# Designing a minibinder for a Paenibacillus DNA-packaging protein

How can a small helical protein cover greasy side chains while accommodating the charged groups beside them? This site on a DNA-packaging protein from Paenibacillus poses that problem, mixing valine, isoleucine and aromatic rings with aspartate and lysine.

Target sequence: MPLEDEVLDLIKQRMGLQEPVLDGLIKSYMDEIRQRILNYTRQQVVPTGLKYTWMNMTLDLLKVREYNRPEVAALLGAEAVEVKIGDTSVKLGASPSFTADVIVTGYAADLRRYRRMGWQG

Starting binder: QDNEEAIELVREYLSEEEFEKFIKAWRREARKRRMSRPGRLVALLLFFKKFQEQKKKKEKKKQ

Folding the sequences together gives this model.
């Protein structure tokens, strides 16, 4: 079974999903994380040893971007935050990549073990 | 260690005054919690997102 299919199955298991309703959304976030893993490790495919890292990084991204969905809200435990801000107006300035880039910093120890040395370009 | 890299990225998206308000509020919220490093990172990101969303609501309320 391809590693991508294994990671999708694991994510759905954690979310309690059996139907394919969110498969497209989950795969899209998995691809965002895959790009970061590949860039960090300088690999051409995600190493098998990073299966659960890929899963966890994707779940983190889902938590931040899709927390309004019931299936994702159920995953939030200690991460749930309450911010009393009924009087604040914003223009969101963070780049689309910001959240995924920040998540990478939390998994650097895992990713570093698979980083290629002497890599050209 | 406590999300210092992530906080520096947040600083790039806020004015100095906004960052001072953000970091004070985040430190109060973070003090209430004991969680793993990845969990704390998600909490920081959710807090930042909600901080920005509330700034947006405040602008509309004044109209």
């Amino acid at each position: 079974m391809p590693l991508e299919d294994e990671v999708l199955d694991l994510i759905k298991q954690r979310m309690g999903l059996q139907e394919p309703v969110l498969d497209g959304l989950i795969k899209s976030y998995m691809d965002e994380i895959r790009q970061r893993i590949l860039n960090y490790t300088r690999q051409q495919v995600v190493p098998t040893g990073l299966k659960y890292t890929w899963m966890n990084m994707t779940l983190d991204l889902l938590k931040v971007r899709e927390y309004n969905r019931p299936e994702v809200a159920a995953l939030l435990g200690a991460e749930a935050v309450e911010v009393k801000i009924g009087d604040t107006s914003v223009k969101l300035g963070a780049s689309p990549s910001f959240t995924a880039d920040v998540i990478v910093t939390g998994y650097a120890a895992d990713l570093r073990r698979y980083r290629r040395m002497g890599w050209q370009g | 260690q406590d999300n210092e890299e992530a906080i520096e990225l947040v600083r790039e998206y806020l004015s100095e005054e906004e960052f001072e308000k953000f970091i004070k509020a985040w430190r109060r919220e973070a003090r209430k919690r004991r969680m793993s490093r990845p969990g704390r990172l998600v909490a920081l990101l959710l807090f930042f997102k909600k901080f920005q969303e509330q700034k947006k609501k405040k602008e509309k309320k004044k109209q």

Initially, binder helix 1 lies against target F98, V102 and T105, while helix 3 spans a surface that includes target D60, V64, Y67 and F98. All structures and binding outcomes here are computed rather than measured. Each variant makes substitutions in the working design, the best binder so far, and is compared with it.

## The flanks of the site

For binding to the target, is R33K+F47M an upgrade or a downgrade?

Prediction: An upgrade, and it becomes the working design. On helix 2, K33 keeps arginine's hydrogen bond to the target A80 backbone but trades the one to A78 for packing. On helix 3, M47 meets target V81 and V83, as phenylalanine did. A flexible chain may fit those valines better, but neither substitution can be credited alone.

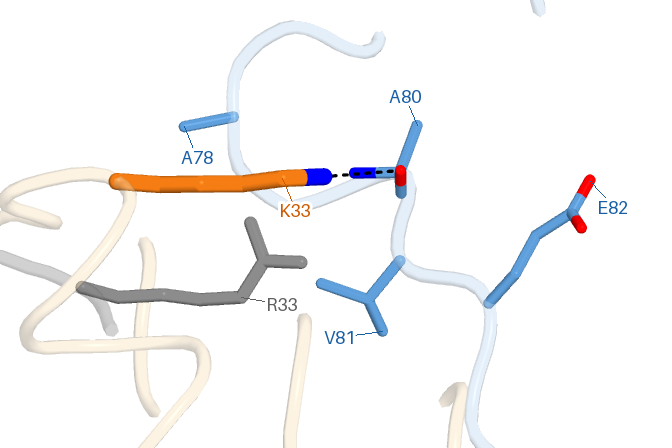
R33K beside target A78, A80, V81 and E82, with the old side chain gray, the new one orange and target residues blue. Here and below, any dashes link polar atoms that lie close in one sampled model; only those that persist from model to model count as bonds in the text.

Gain, loss or no change from A6M+L14Q+F22L?

Prediction: A large loss. The original residues only graze the target: A6 at V102 and T105, L14 at V90 and K91, and F22 at I85. The variant cannot be placed reliably, so the cause stays unclear.

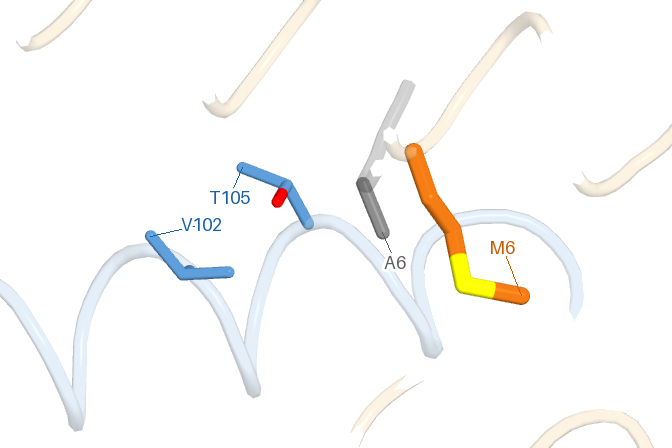
A6M beside target V102 and T105.

Does binding get worse or better with V10E+A25M+E59F?

Prediction: Much worse, most likely. Beforehand, V10 on helix 1 rests on target F98, A25 has no lasting contact and E59 brushes target L92. No dependable binding position emerges afterwards. A carboxylate against a greasy ring is one plausible, untested cause.

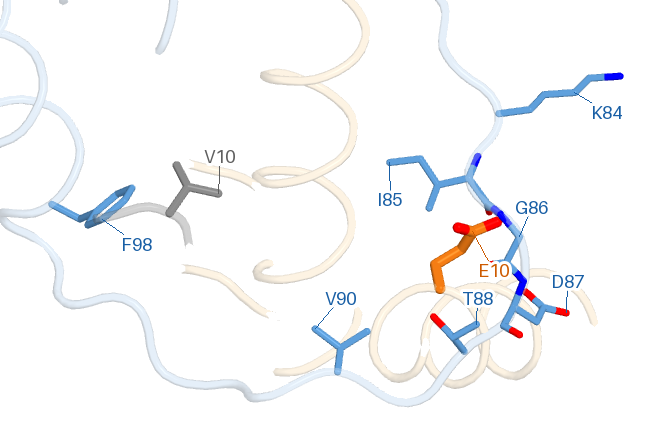
V10E, laid onto the earlier design's pose, with target I85, V90 and F98.

Is V10M+E59Y an upgrade or a downgrade?

Prediction: A downgrade. M10 still meets target F98, while Y59 gives up glutamate's faint touch on target L92. Such small contact changes do not explain the loss.

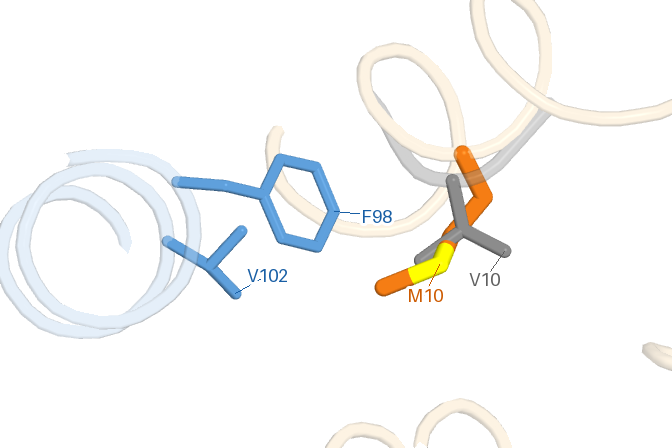
V10M with target F98 and V102.

Gain, loss or no change from E5N+V10M+K50W?

Prediction: A large loss, with no trustworthy model of the complex. In the working design, E5 meets target T105, V10 meets target F98, and K50 lies against target Y67 while hydrogen-bonding to the V81 backbone. Bulky tryptophan may not reproduce that arrangement, though any of the substitutions could contribute.

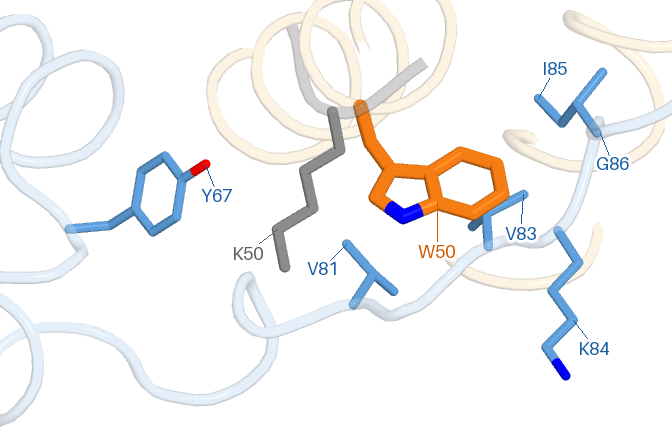
K50W with target Y67, V81 and V83.

Does binding get worse or better with G39I?

Prediction: Much worse, most likely. G39, near the start of helix 3, only skims target E79, and the variant finds no convincing placement. Glycine has no side chain, so isoleucine may crowd the interface or the binder's own fold.

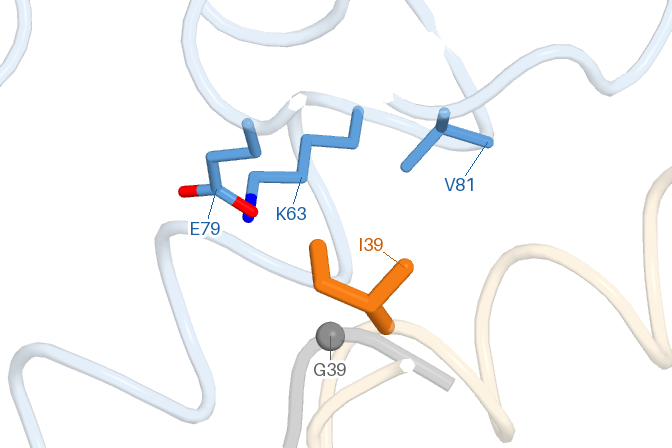
G39I with target K63, E79 and V81.

## The patch around target F98 and V102

Is L9M an upgrade or a downgrade for binding?

Prediction: An upgrade, and M9 is carried forward. On helix 1, methionine keeps leucine's contacts with target F98 and V102 and also reaches D101. Its longer, unbranched chain may follow the target helix more closely.

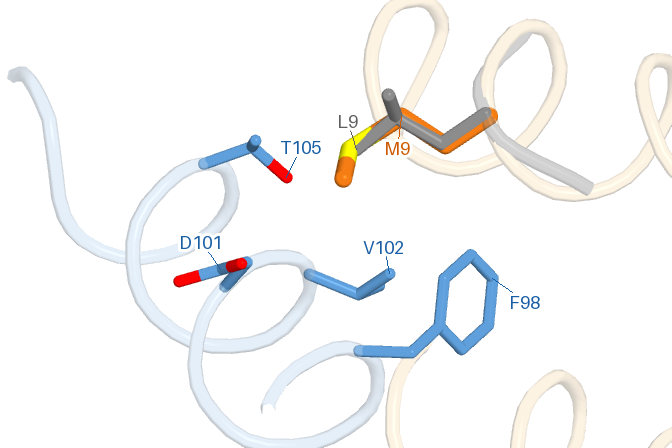
L9M with target F98, D101, V102 and T105.

Gain, loss or no change from L45I?

Prediction: Loss. Both isomers reach from helix 3 to target V64, T99, V102 and I103, but binder K49 loses its packing against target Y67. Isoleucine branches next to the backbone, which may suit the helix or this pocket less well.

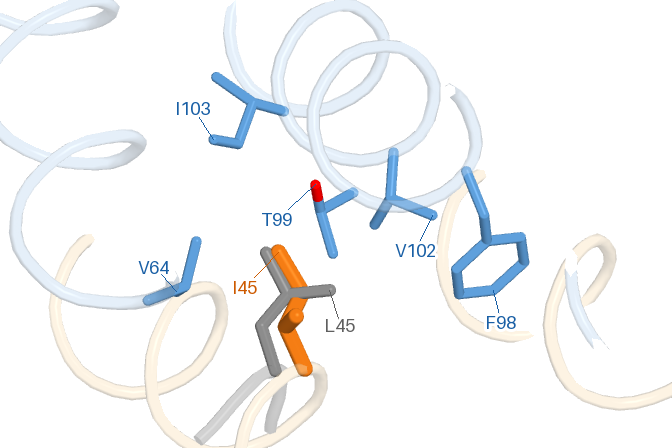
L45I among target V64, F98, T99, V102 and I103.

Does binding get worse or better with M9A?

Prediction: Most likely neither, so M9 stays. Alanine retains target F98 but gives up D101 and V102, and binder M35 parts from target E79. Extra reach therefore seems an incomplete explanation for methionine's advantage over leucine.

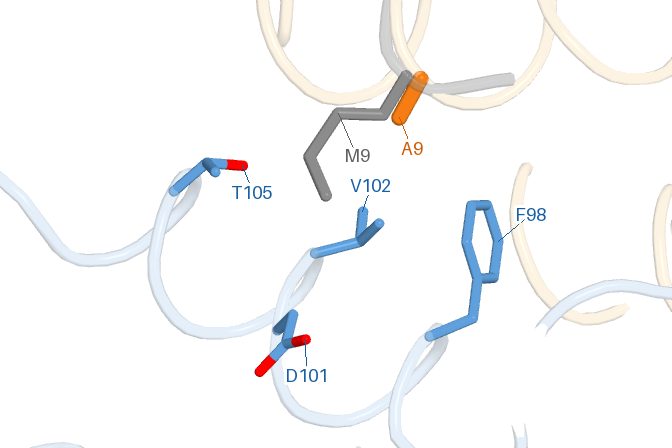
M9A with target F98, D101, V102 and T105.

Is D2A+L45I an upgrade or a downgrade?

Prediction: A steep downgrade. A2 touches target G106, where D2 had no stable partner, and I45 keeps leucine's neighbors. Binder K49 swaps packing on target Y67 for L92, and binder E29 leaves target V81. The drop exceeds that for L45I alone, suggesting that D2A adds a cost here despite its new contact.

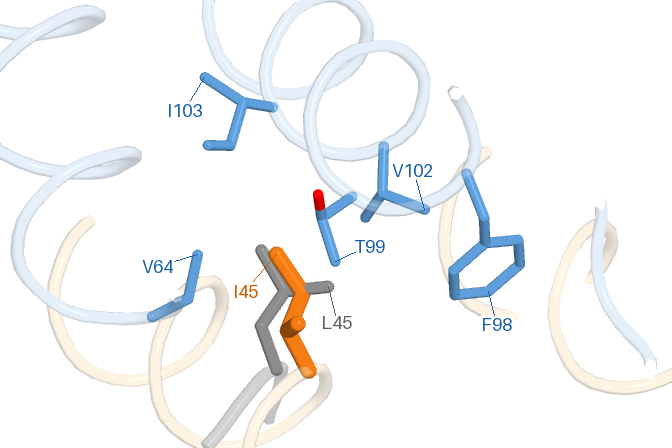
L45I with target V64, T99, V102 and I103.

## The polar rim and neighboring loop

Gain, loss or no change from L14M+P38S+K56A?

Prediction: Gain, and all three enter the working design. At the start of helix 3, P38 only brushes target Y107, whereas S38 hydrogen-bonds to target D60. M14 loses a faint touch on target V90, and A56 drops lysine's contact with target L92. A hydroxyl paired with a carboxylate is an appealing explanation, but P38S is not tested alone.

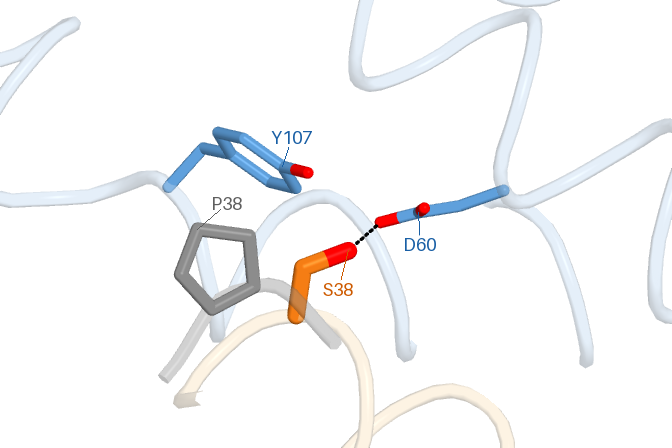
P38S with target D60 and Y107.

Does binding get worse or better with A6V+E29D?

Prediction: Most likely neither, and the pair is not kept. V6 settles against target V102 and T105, which alanine hardly reaches, while neither acid at binder position 29 holds a contact. The added packing brings no evident benefit.

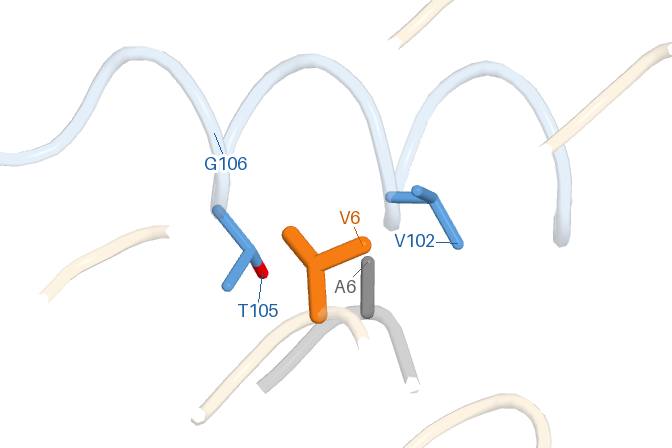
A6V with target V102, T105 and G106.

Is A43L an upgrade or a downgrade?

Prediction: Neither; a sideways move, so A43 stays. This helix 3 alanine now lacks a steady partner, while leucine reaches target E79 and E82. Acidic neighbors probably offer a greasy chain little reward, and binder E29 also comes close to the like charge of target E82.

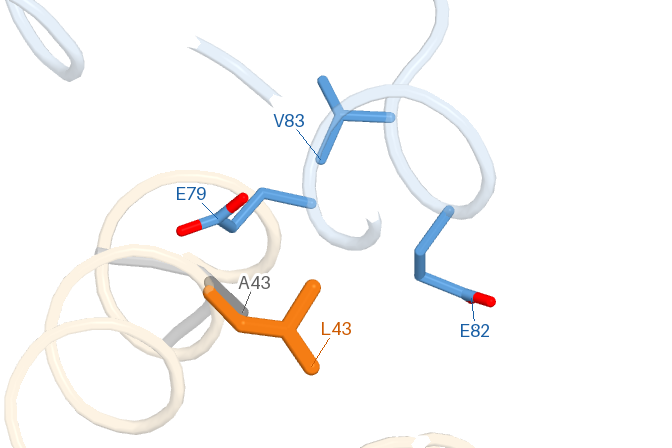
A43L with target E79, E82 and V83.

Gain, loss or no change from K50Q?

Prediction: No change, and K50 remains. Lysine has no persistent contact in this working design, whereas glutamine hydrogen-bonds to the target E82 backbone and meets V83. The new bond may only repay the cost of shedding water.

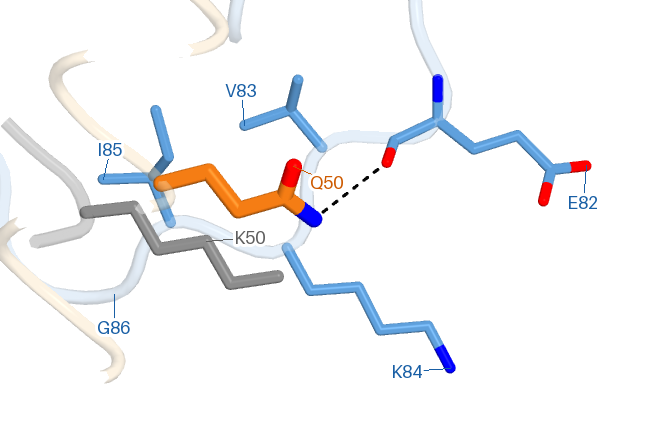
K50Q with target E82, V83 and K84.

## The surface from target Y67 to V102

Does binding get worse or better with M35L+L46K+K49Q?

Prediction: Worse, most likely. K46 keeps target Y67 but exchanges V64 for I85. Q49 also turns to target I85, giving up lysine's hydrogen bond to the V64 backbone and its packing on Y67 and L92. In the binder's loop, L35 meets target E79 where methionine grazed V81, and binder S36 gains hydrogen bonds to target E79. The losses on helix 3 plausibly outweigh these additions.

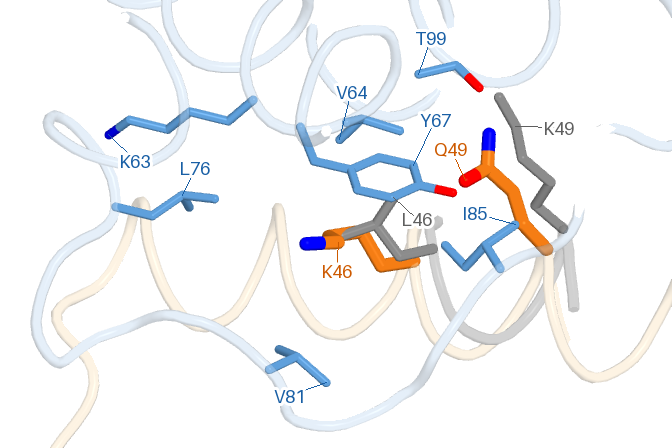
L46K+K49Q with target V64, Y67 and I85.

Is M35F+L45M an upgrade or a downgrade?

Prediction: A downgrade. F35 lies against target A78 and E79 instead of skimming V81, and M45 keeps all of leucine's partners. Methionine may fill that pocket less snugly, but the contacts do not reveal which substitution is responsible.

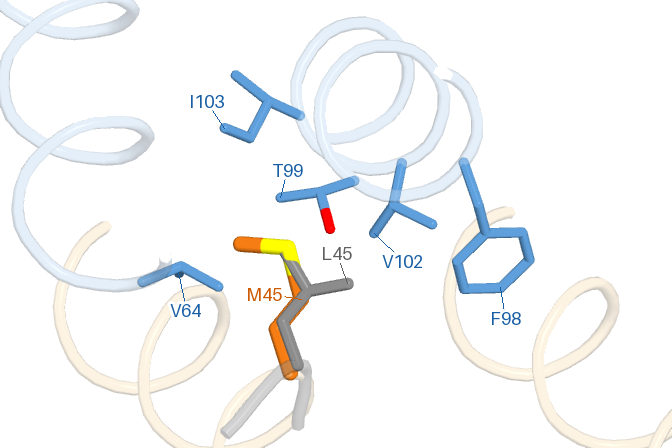
L45M among target V64, F98, T99, V102 and I103.

Gain, loss or no change from E5Y+L45I+K50L?

Prediction: A large loss. Y5 still meets target T105, I45 keeps the same neighbors, and L50 just brushes target K84 where lysine had no steady partner. Binder V10 separates from target F98, and binder Q52 from target L92. L45I probably contributes, given its result alone, with the others apparently deepening the loss.

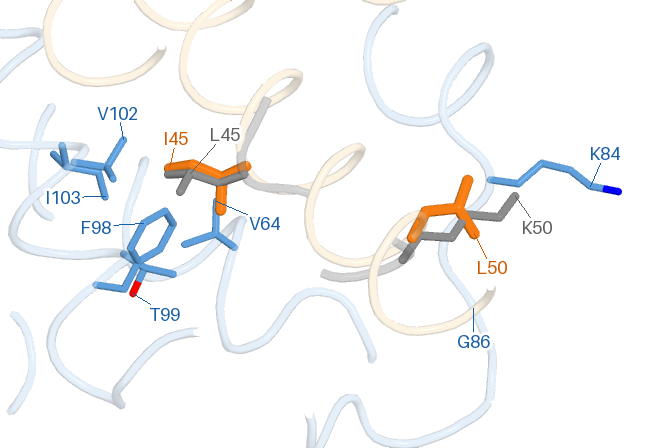
L45I+K50L with target V64, K84, F98 and V102.

Does binding get worse or better with A6I?

Prediction: Most likely neither, so A6 stays. Like valine, isoleucine turns a light touch on target V102 and T105 into steady packing. This edge of helix 1 seems to accept branched side chains without rewarding them.

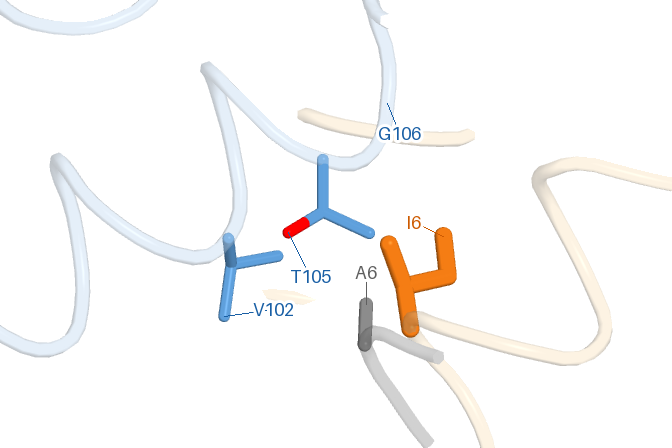
A6I with target V102, T105 and G106.

Is F48L an upgrade or a downgrade?

Prediction: A downgrade. L48 on helix 3 still reaches target F98, but binder V10 loses contact with that ring. Phenylalanine's broad aromatic face may help seat target F98 between the two binder helices.

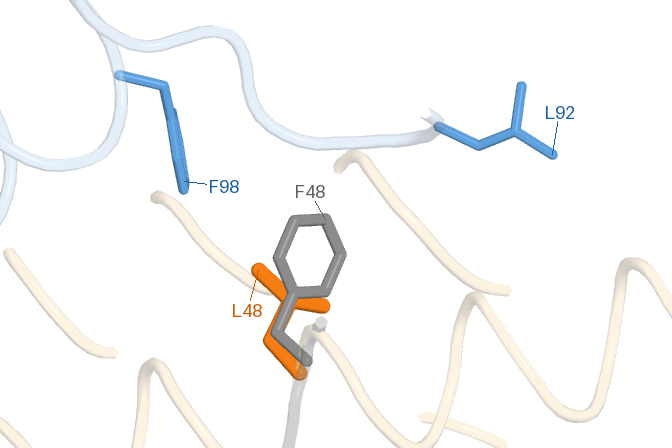
F48L with target L92 and F98.

## The whole interface

The best design carries L9M+L14M+R33K+P38S+F47M+K56A. It is predicted to bind far better than the starting binder, with a confidently modelled interface.

Final binder: QDNEEAIEMVREYMSEEEFEKFIKAWRREARKKRMSRSGRLVALLLMFKKFQEQKAKKEKKKQ

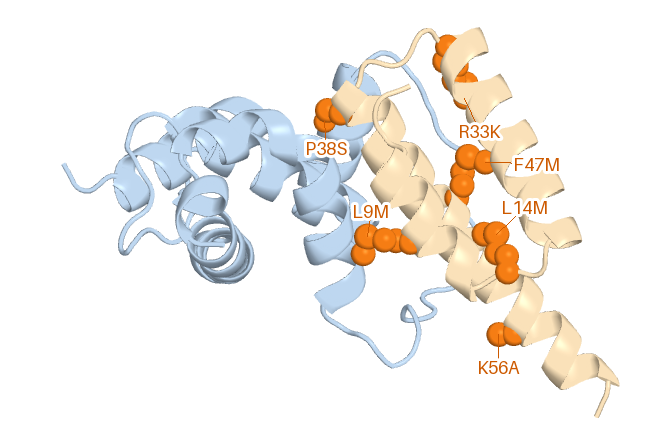
The final complex, with the target pale blue, the binder pale orange and side chains that differ from the start as orange spheres.

The predictions favor a hydrophobic center on helix 3 whose shape matters: leucine at 45 against target V64, T99, V102 and I103, and an aromatic ring at 48 against target F98. Binder M9, V10 and Y13 also gather around that target ring. Methionine outperforms leucine at 9, although alanine does about as well as methionine.

Beside this center, the models favor keeping nonpolar L46 against target V64 and Y67, and K49 as a hydrogen-bond donor to the target V64 backbone. Small, polar S38 pairs with target D60, and K33 and M47 are also retained. Support for all of these comes from combined substitutions.

The predictions argue against isoleucine at 39 or 45 and leucine at 48, and more tentatively against charges at 10 or 46. Extra contacts at binder positions 6, 43 and 50 bring no computed gain, so preserving the fit of the center appears to matter more than enlarging the rim.